This site poses a mixed chemical problem. Oily side chains lie among charged ones of both signs, and the edges of the strands offer backbone groups that want hydrogen-bonding partners. A binder must cover the grease, pair the charges and satisfy the backbone, all with the same few helices. The target is a thioesterase domain-containing protein from Alicyclobacillus, and the binder is a 63-residue minibinder. Structures and binding outcomes alike are computed here; none has been measured.

Target sequence: MRFILQPLDQFLGFQYQRLSSARVLILLQLKPIHFNSVGVVHGGIISTMVDVAMSNLVEADENGVQRAVTTDLHTTFVTGATGEMLAAEASIVKQGRRLMYAECEVRNDQDQLVARSVGTFFMKQTE

Starting binder sequence: QEIFSKDFKKKYKDELKELKKKAKKKGLDPEEVVESSFAFYVKTNGNEKLFEKLLKIVLSRLD

Computed backbone of the complex, before any changes:
């Protein structure tokens, strides 16, 4: 199952692992550039990570272009993220014809919950 | 990258065998799952402790 091809993911260092037809894992090795001024991972990095994870629940087209677009994303930052790695696991909650509801949990390499997210995705018309 | 590929397959032979087995059970292409893990192995660039944590996470989540 093809992943979405986009330069931002490579710039940030995201790695993809499909876990099933309905589950995706995004892995990130933490580097100094990911941290904010208080010494925890920037909330924007985590928000991008969960959006990428949930968007990849839908297989990309043959050119790596996403087939669903984010319409709503809500992330709760549970604790400040530290450690060497983050893992974002996305799961399909409900797959409709036009809308997909998804959730994502972000944990560090000590299995501590860092963030939880839910999102709604609009299924693009196939041409 | 040929040197890293040989070392990767030899060093993690048992883990890769388990990874392929779990991937197949989940209806995934075993070689795609191995390629994803190899990409991260390359990116960790010799930080074997970090890569081994990743591999344990992947194996656990494929259950």
């Amino acid at each position: 199952m093809r992943f979405i091809l986009q330069p931002l993911d490579q710039f940030l260092g995201f790695q993809y692992q499909r876990l099933s037809s309905a589950r995706v894992l995004i892995l990130l090795q933490l580097k100094p550039i990911h941290f904010n001024s208080v010494g925890v991972v920037h909330g924007g990095i985590i928000s991008t990570m969960v959006d990428v994870a949930m968007s990849n629940l839908v297989e990309a087209d043959e050119n790596g272009v996403q087939r669903a677009v984010t319409t709503d994303l809500h992330t709760t930052f549970v604790t400040g993220a530290t450690g060497e790695m983050l893992a974002a696991e996305a799961s399909i909650v409900k797959q409709g014809r036009r809308l997909m509801y998804a959730e994502c949990e972000v944990r560090n390499d000590q299995d501590q919950l860092v963030a939880r997210s839910v999102g709604t995705f609009f299924m693009k018309q196939t041409e | 990258q040929e040197i890293f590929s040989k070392d990767f397959k030899k060093k993690y032979k048992d883990e890769l065998k388990e990874l392929k087995k779990k991937a197949k059970k989940k209806g995934l292409d075993p070689e795609e799952v191995v390629e994803s893990s190899f990409a991260f192995y390359v990116k960790t660039n010799g930080n074997e402790k970090l890569f081994e944590k990743l591999l344990k996470i992947v194996l656990s989540r494929l259950d």

On the target, Leu19, Leu25, Leu27 and Met85 supply much of the grease, Glu84, Glu89 and Asp109 the negative charge, and Arg18, Arg23 and Arg107 the positive charge. The binder meets them with helices 2 and 3, the end of helix 1 and the loop after it. Each candidate below edits the parent sequence, meaning the best design so far.

Candidate 1: Ser36→Arg with Ser37→Thr

Q: Both edits sit on binder helix 2. Ser36 hydrogen-bonds to the backbone of target Tyr16, and Ser37 only grazes Gln17. Does the double variant outperform the parent sequence at binding?

A: Yes, it is predicted to outperform it, and it becomes the new parent. Arg36 now lies against Phe3 and Tyr16, Thr37 hydrogen-bonds to Gln17, and the backbone of binder Val33 also bonds to Gln17. A likely reason is that the longer Arg36 covers more of the target's aromatic surface, though the two edits are not separated.

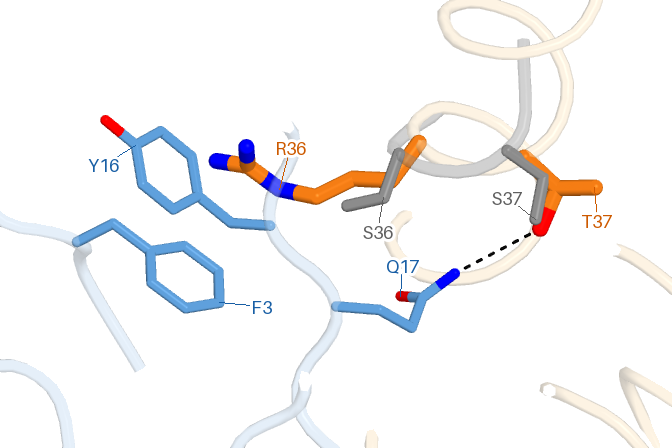
Close-up of Ser36→Arg and Ser37→Thr, with the old side chains gray, the new ones orange and target residues Phe3, Tyr16 and Gln17 blue. Here and below, any dashes link polar atoms that lie close in one sampled model; a bond that most other predictions lack is treated as absent in the text.

Candidate 2: Leu28→Phe with Asp63→Tyr

Q: Leu28, in the loop after helix 1, rests on target Arg18, Leu19 and Ser20. Asp63, at the chain's end, makes slight contact with Arg23. Report the expected binding outcome relative to the parent sequence.

A: Likely impaired, and by a large margin; the parent stays. The model places neither new side chain reliably, so no contacts can be read. Perhaps the bulky aromatics fit poorly, but the contacts cannot show it.

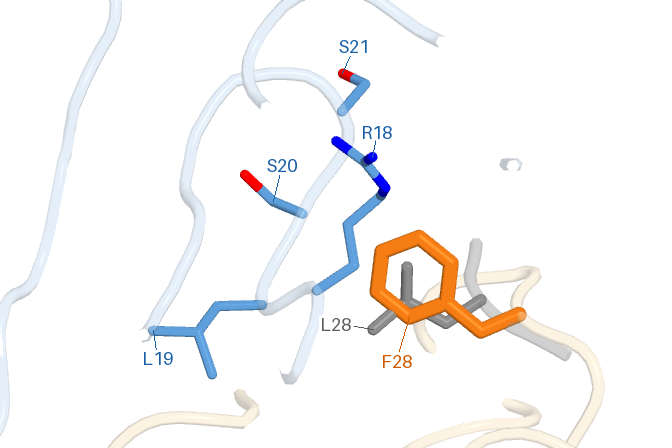
Close-up of Leu28→Phe beside target residues Arg18, Leu19, Ser20 and Ser21.

Candidate 3: Lys53→Tyr with Arg61→Lys

Q: Both residues are on helix 3. Lys53 forms salt bridges with target Glu84 and Asp109. Arg61 covers Leu19, pairs with Glu89, sits near the like-charged Arg107 and bonds to Arg23 through its backbone. Does this variant hold on to the target more tightly?

A: Seemingly not; its predicted grip loosens, and the parent stays. Tyr53 touches Met85 and Asp109 and hydrogen-bonds to the backbone of Asn108. Lys61 keeps the Glu89 pairing and the backbone bond. The likely cost is the positive charge lost at 53, facing two acids, though the edit at 61 may contribute.

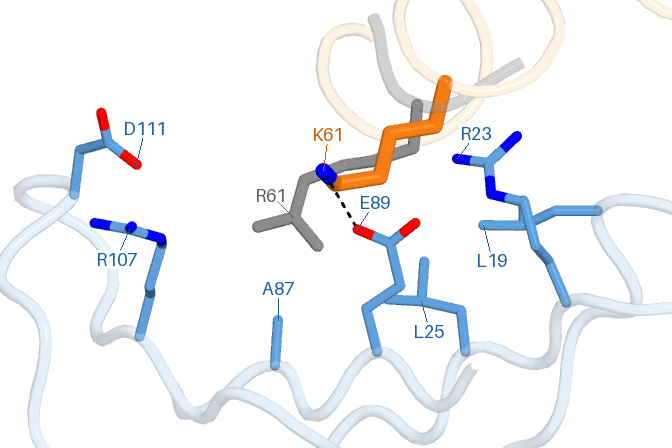
Close-up of Arg61→Lys beside target residues Leu19, Arg23, Leu25, Ala87, Glu89, Arg107 and Asp111.

Candidate 4: Leu28→Ala with Leu54→His

Q: Leu28 in the loop covers target Arg18, Leu19 and Ser20, while Leu54 on helix 3 covers Leu27 and Met85. I'd be much obliged if you could tell me whether this pair of edits improves the affinity of the binder for the target.

A: No, affinity is predicted to hold steady, so the parent stays. Ala28 keeps only Leu19, but His54 still meets Leu27 and Met85, and binder Ile57 gains Leu27. That gain may offset the smaller side chain at 28.

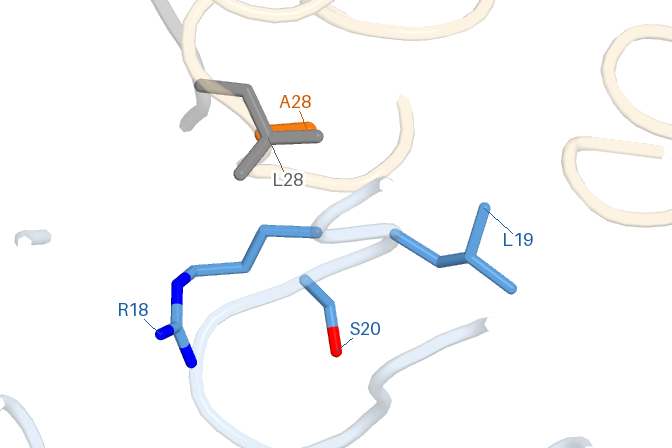
Close-up of Leu28→Ala beside target residues Arg18, Leu19 and Ser20.

Candidate 5: Lys43→Leu with Leu50→Tyr

Q: Lys43 on helix 2 lies against target Gln15. Leu50 on helix 3 lies against Gln29, Glu84 and Met85. Explain how the two edits change binding to the target.

A: They are predicted to erode it badly, and the parent stays. Leu43 still touches Gln15; Tyr50 keeps Gln29 and Met85, adds a hydrogen bond to the backbone of Gln29 and loses Glu84. These modest changes don't explain so large a drop.

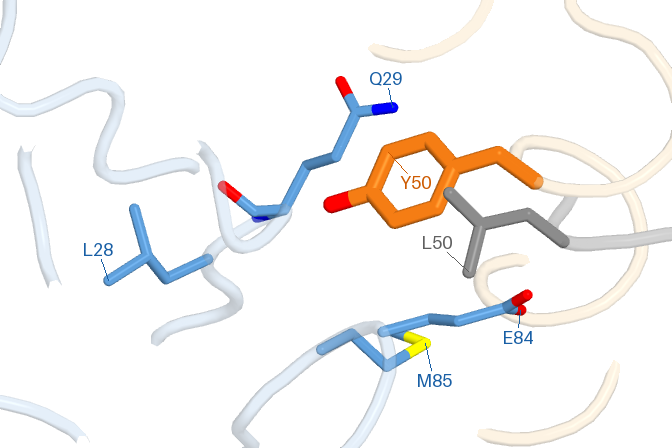
Close-up of Leu50→Tyr beside target residues Leu28, Gln29, Glu84 and Met85.

Candidate 6: Arg36→Met with Lys53→His

Q: Arg36 on helix 2 covers target Phe3 and Tyr16, and Lys53 on helix 3 bridges to Glu84 and Asp109. Would you expect these edits to destabilise the binder–target complex?

A: Yes, the complex is likely much destabilised, and the parent stays. Met36 keeps Phe3 but loses Tyr16. His53 touches Asp109 and hydrogen-bonds to its backbone, with no salt bridge left. Losing the full charge of Lys53 is a likely part of the cost; the share due to Met36 is unknown.

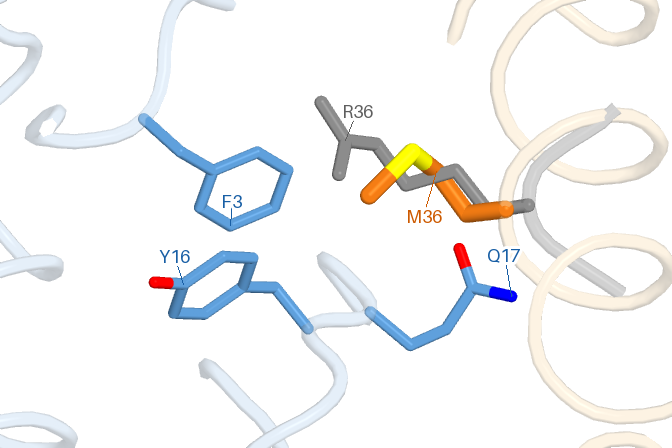
Close-up of Arg36→Met beside target residues Phe3, Tyr16 and Gln17.

Candidate 7: Arg36→Ile with Thr37→Ser

Q: These helix 2 neighbours divide the work: Arg36 covers target Phe3 and Tyr16, and Thr37 hydrogen-bonds to Gln17. Does the double variant outperform the parent sequence?

A: No, it is predicted to underperform by far, and the parent stays. Neither new side chain has a trustworthy placement. Ile36 is shorter and uncharged, which may leave the aromatic patch poorly covered, but this is a guess without contacts to support it.

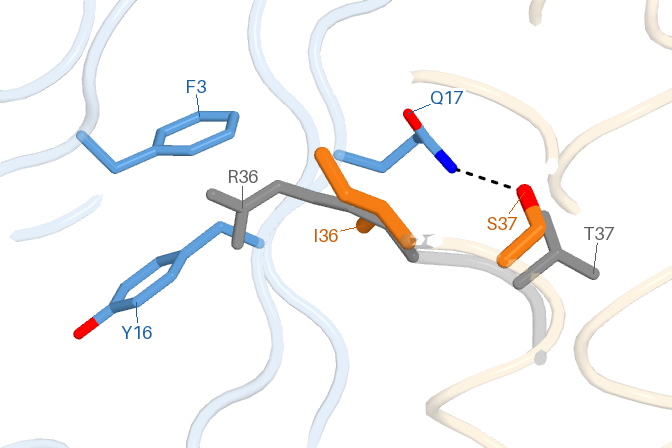
Close-up of Arg36→Ile and Thr37→Ser beside target residues Phe3, Tyr16 and Gln17.

Candidate 8: Leu28→Asn with Arg61→Ser

Q: Leu28 in the loop rests on target Arg18, Leu19 and Ser20. Arg61 on helix 3 covers Leu19, pairs with Glu89 and bonds to Arg23 through its backbone. Report the expected outcome relative to the parent sequence.

A: Likely impaired, and severely; the parent stays. The model settles on no reliable position for either residue. Chemically, Asn28 gives up grease and Ser61 gives up the charge that faces Glu89, so both edits are suspects.

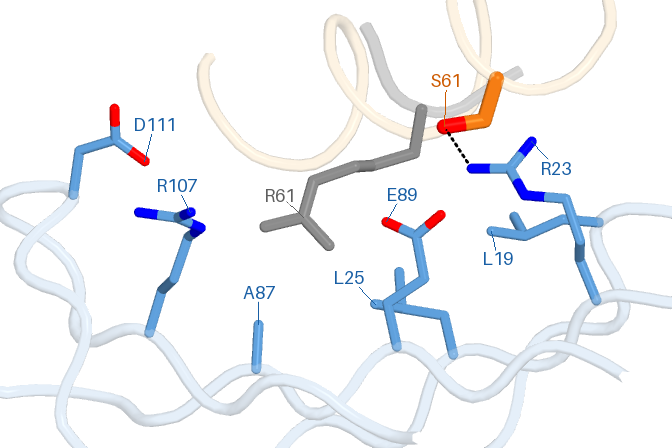
Close-up of Arg61→Ser beside target residues Leu19, Arg23, Leu25, Ala87, Glu89, Arg107 and Asp111.

Candidate 9: Thr37→Ser with Thr44→Ser

Q: Both residues are on helix 2. Thr37 hydrogen-bonds to target Gln17, and Thr44 only brushes Gln29. Does this variant hold on more tightly?

A: Seemingly not; its predicted grip stays similar, and the parent stays. Ser37 keeps the bond to Gln17 and Ser44 still brushes Gln29. Serine and threonine share a hydroxyl, which probably explains the tie. It also suggests that Ser37 was not the main trouble in candidate 7.

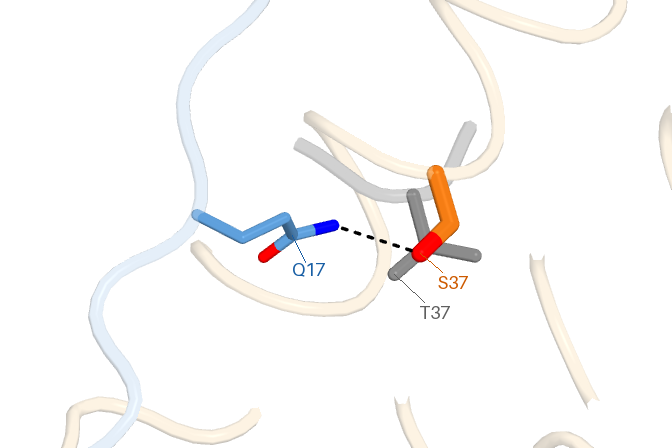
Close-up of Thr37→Ser beside target residue Gln17.

Candidate 10: Phe40→Tyr with Ile57→Val

Q: Phe40 on helix 2 covers target Gln15 and Leu27, and Ile57 on helix 3 lightly touches Leu25 and Met85. I'd be obliged to know: do these edits improve affinity?

A: No, affinity is predicted to be steady, and the parent stays. Tyr40 keeps both contacts, and Val57 still touches its surroundings only lightly. Both edits preserve the general character of the side chain, a likely reason for the tie.

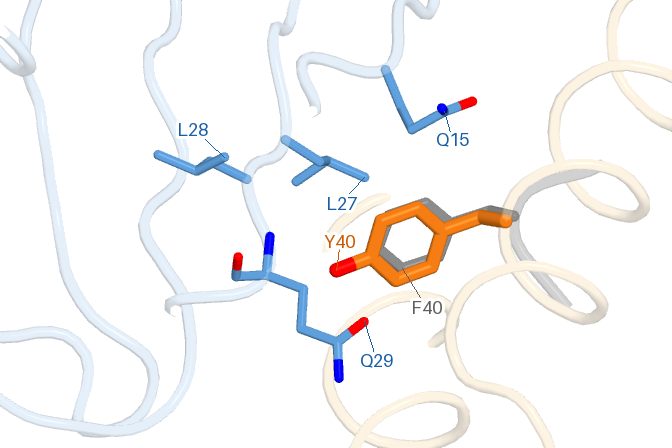
Close-up of Phe40→Tyr beside target residues Gln15, Leu27, Leu28 and Gln29.

Candidate 11: Leu28→Val with Phe40→Ile

Q: Leu28 in the loop rests on target Arg18, Leu19 and Ser20, and Phe40 on helix 2 covers Gln15 and Leu27. Explain how the edits change binding.

A: They are predicted to boost it, and this becomes the new parent. Val28 keeps all three of its contacts, Ile40 keeps Gln15 but not Leu27, and binder Lys53 now also lies against Asp109. Both positions stay nonpolar, but the contacts don't show why the result improves.

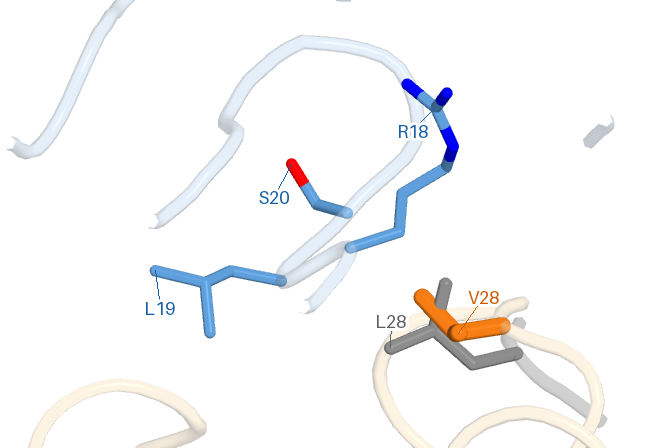
Close-up of Leu28→Val beside target residues Arg18, Leu19 and Ser20.

Candidate 12: Val28→Leu with Val33→Tyr

Q: Val28 in the loop rests on target Arg18, Leu19 and Ser20. Val33 on helix 2 bonds to Gln17 through its backbone. Would you expect the edits to destabilise the complex?

A: Yes, the complex is likely destabilised, strongly so, and the parent stays. Leu28 finds no lasting contact, while Tyr33 touches Gln17 and hydrogen-bonds to the backbone of Arg18 in place of the former backbone bond. Since Leu28 served in earlier parents, the bulk of Tyr33 is the likelier culprit, though this is unproven.

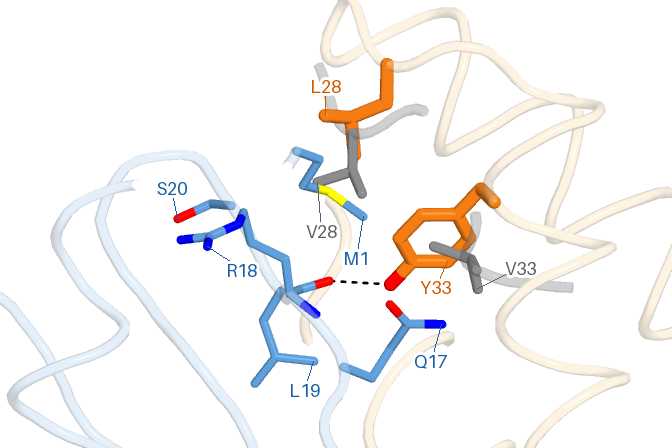
Close-up of Val33→Tyr and Val28→Leu beside target residues Met1, Gln17, Arg18, Leu19 and Ser20.

Candidate 13: Arg36→Ser with Thr37→Ser

Q: On helix 2, Arg36 covers target Phe3, Tyr16 and Gln17, and Thr37 hydrogen-bonds to Gln17. Does the variant outperform the parent sequence?

A: No, it is predicted to underperform by a wide margin, and the parent stays. Both serines make only faint contact, and the backbone bond from Val33 to Gln17 disappears. Ser37 was tolerated in candidate 9, so the loss probably stems mostly from the short side chain at 36.

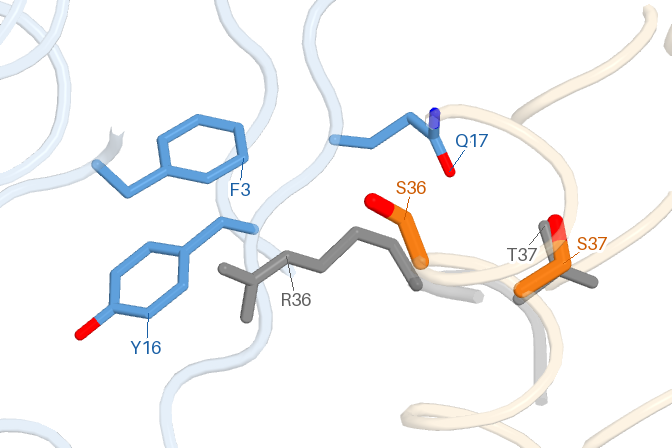
Close-up of Arg36→Ser and Thr37→Ser beside target residues Phe3, Tyr16 and Gln17.

Candidate 14: Glu32→Phe with Leu62→Ala

Q: Glu32 on helix 2 skims target Met1 and Phe3, and Leu62 on helix 3 covers Leu19. Report the expected binding outcome relative to the parent sequence.

A: Likely impaired, and the parent stays. Phe32 gains firmer contact with Met1 and Phe3, but Ala62 hardly reaches Leu19, and Val28 loses Leu19 too. Less nonpolar cover over Leu19 is a plausible cause, though Phe32 is not cleared.

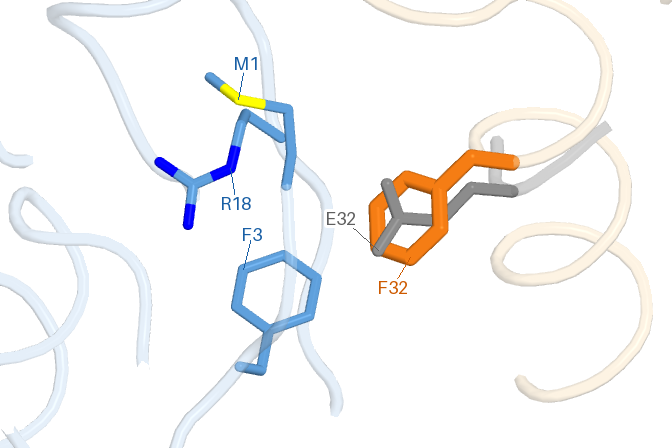
Close-up of Glu32→Phe beside target residues Met1, Phe3 and Arg18.

Candidate 15: Lys26→Asn with Leu50→Met

Q: Lys26 on helix 1 sits near target Arg23, a like charge. Leu50 on helix 3 covers Gln29 and Met85. Does this variant hold on more tightly?

A: Seemingly yes, by prediction, and it becomes the new parent. Asn26 hydrogen-bonds to the backbone of Leu19, Met50 touches Gln29 and Glu84, and Lys43 regains Gln15. Removing a charge repulsion at 26 likely helps, but Met50 may share the credit.

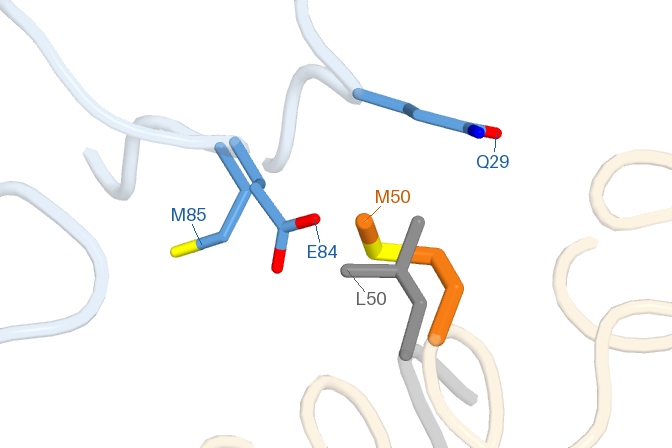
Close-up of Leu50→Met beside target residues Gln29, Glu84 and Met85.

Candidate 16: Thr44→Phe with Val58→Ile

Q: Thr44 on helix 2 brushes target Gln29, and Val58 on helix 3 covers Gln17. Would you kindly say whether these edits improve affinity?

A: No, affinity is predicted to drop, and the parent stays. Phe44 covers Gln15 and Gln29, and Ile58 adds Leu27 to Gln17, yet Val28 loses Arg18. The added contacts don't explain the decline; the extra bulk may disturb the fit.

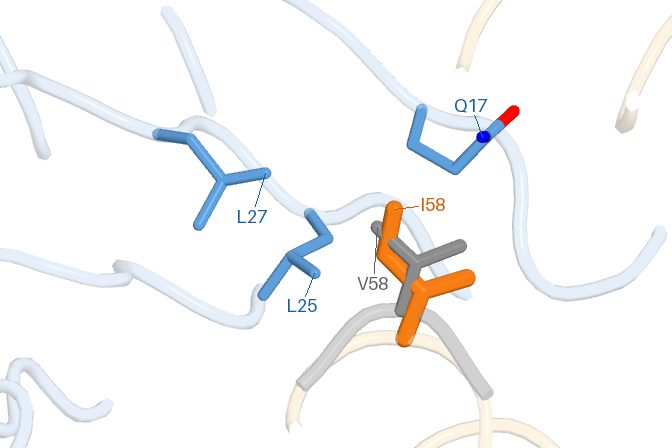
Close-up of Val58→Ile beside target residues Gln17, Leu25 and Leu27.

Candidate 17: Met50→His with Val58→Arg

Q: Both residues are on helix 3: Met50 covers target Gln29 and Glu84, and Val58 covers Gln17. Explain how the edits change binding.

A: They are predicted to erode it severely, and the parent stays. Neither residue is placed dependably. Swapping two nonpolar side chains for polar ones, one of them charged, is the likely problem, but the contacts cannot divide the blame.

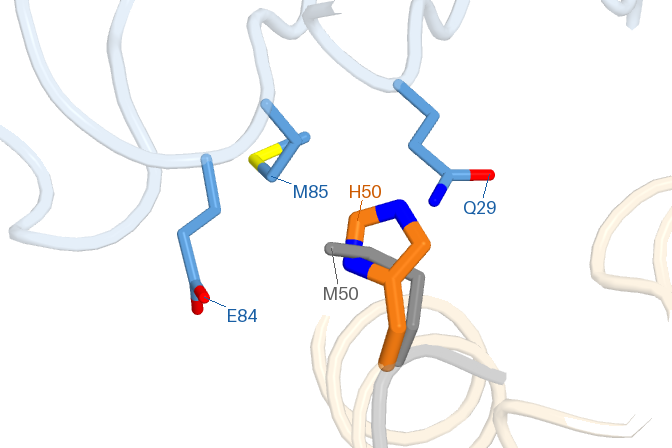
Close-up of Met50→His, laid onto the earlier design's pose, beside target residues Gln29, Glu84 and Met85.

Candidate 18: Thr44→Tyr with Arg61→Leu

Q: Thr44 on helix 2 brushes target Gln29. Arg61 on helix 3 covers Leu19 and Leu25, pairs with Glu89 and bonds to Arg23 through its backbone. Would you expect the edits to destabilise the complex?

A: Yes, the complex is likely destabilised to a large degree, and the parent stays. Tyr44 touches Gln29 and hydrogen-bonds to its backbone. Leu61 keeps the leucines and the backbone bond but cannot pair with Glu89, a likely cause, while the bond from Asn26 to Leu19 is also lost.

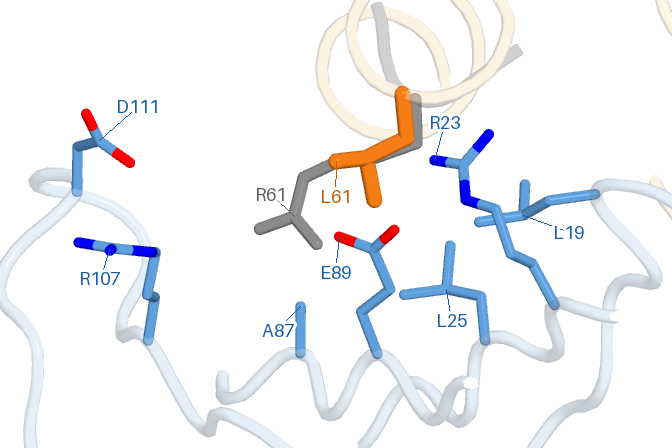
Close-up of Arg61→Leu beside target residues Leu19, Arg23, Leu25, Ala87, Glu89, Arg107 and Asp111.

Candidate 19: Ile57→Arg with Arg61→Gln

Q: On helix 3, Ile57 covers target Met85, and Arg61 covers Leu19 and Leu25, pairs with Glu89 and bonds to Arg23 through its backbone. Does the variant outperform the parent sequence?

A: No, it is predicted to underperform by far, and the parent stays. Arg57 gains a salt bridge with Asp111 and a hydrogen bond to the backbone of Asn108, while Gln61 keeps the leucines and the backbone bond but not the Glu89 pairing. The lost charge at 61 is a likely cause, and Arg57's new contacts evidently do not make up for it.

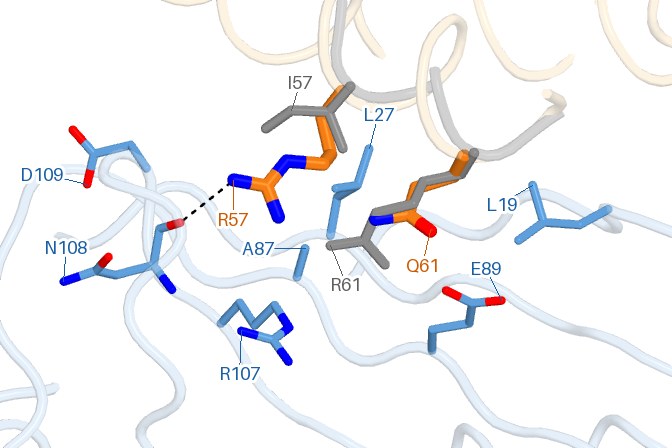
Close-up of Arg61→Gln and Ile57→Arg beside target residues Leu19, Leu27, Ala87, Glu89, Arg107, Asn108 and Asp109.

The overall best is candidate 15, which carries Lys26→Asn, Leu28→Val, Ser36→Arg, Ser37→Thr, Phe40→Ile and Leu50→Met. It is predicted to bind far better than the starting design.

Final binder sequence: QEIFSKDFKKKYKDELKELKKKAKKNGVDPEEVVERTFAIYVKTNGNEKMFEKLLKIVLSRLD

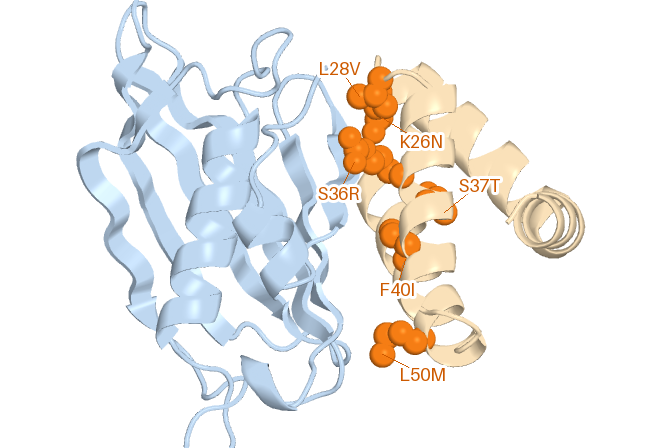
The whole final complex, with the target pale blue, the binder pale orange and the side chains that differ from the start as orange spheres.

What this target wants from a binder

The predictions favor a binder that matches charge at the rim and keeps modest nonpolar side chains over the grease. Position 61 wants arginine, covering Leu19 and facing Glu89: lysine, serine, leucine and glutamine all came in losing pairs. Position 53 wants lysine near Glu84 and Asp109, since tyrosine and histidine also came in losing pairs.

On helix 2, position 36 favors arginine against Phe3 and Tyr16 or Gln17; methionine, isoleucine and serine all fared far worse in their pairs. Position 37 needs a small hydroxyl side chain for Gln17, and serine and threonine seem interchangeable. Position 33 is best left as valine, whose backbone bonds to Gln17.

Position 28 favors a compact nonpolar side chain, with valine in the best design and alanine tolerated in its pair. Position 40 accepts phenylalanine, tyrosine or isoleucine. Position 50 suits leucine or methionine, and 58 suits valine. At 26, asparagine near Leu19 looks better than a lysine facing Arg23.

What to avoid is bulky aromatics at 28, 33 and 44, and polar or charged replacements at 57 and 58. Because every candidate joins two edits, most of these lessons remain probable rather than isolated, and an added contact alone does not promise a better prediction.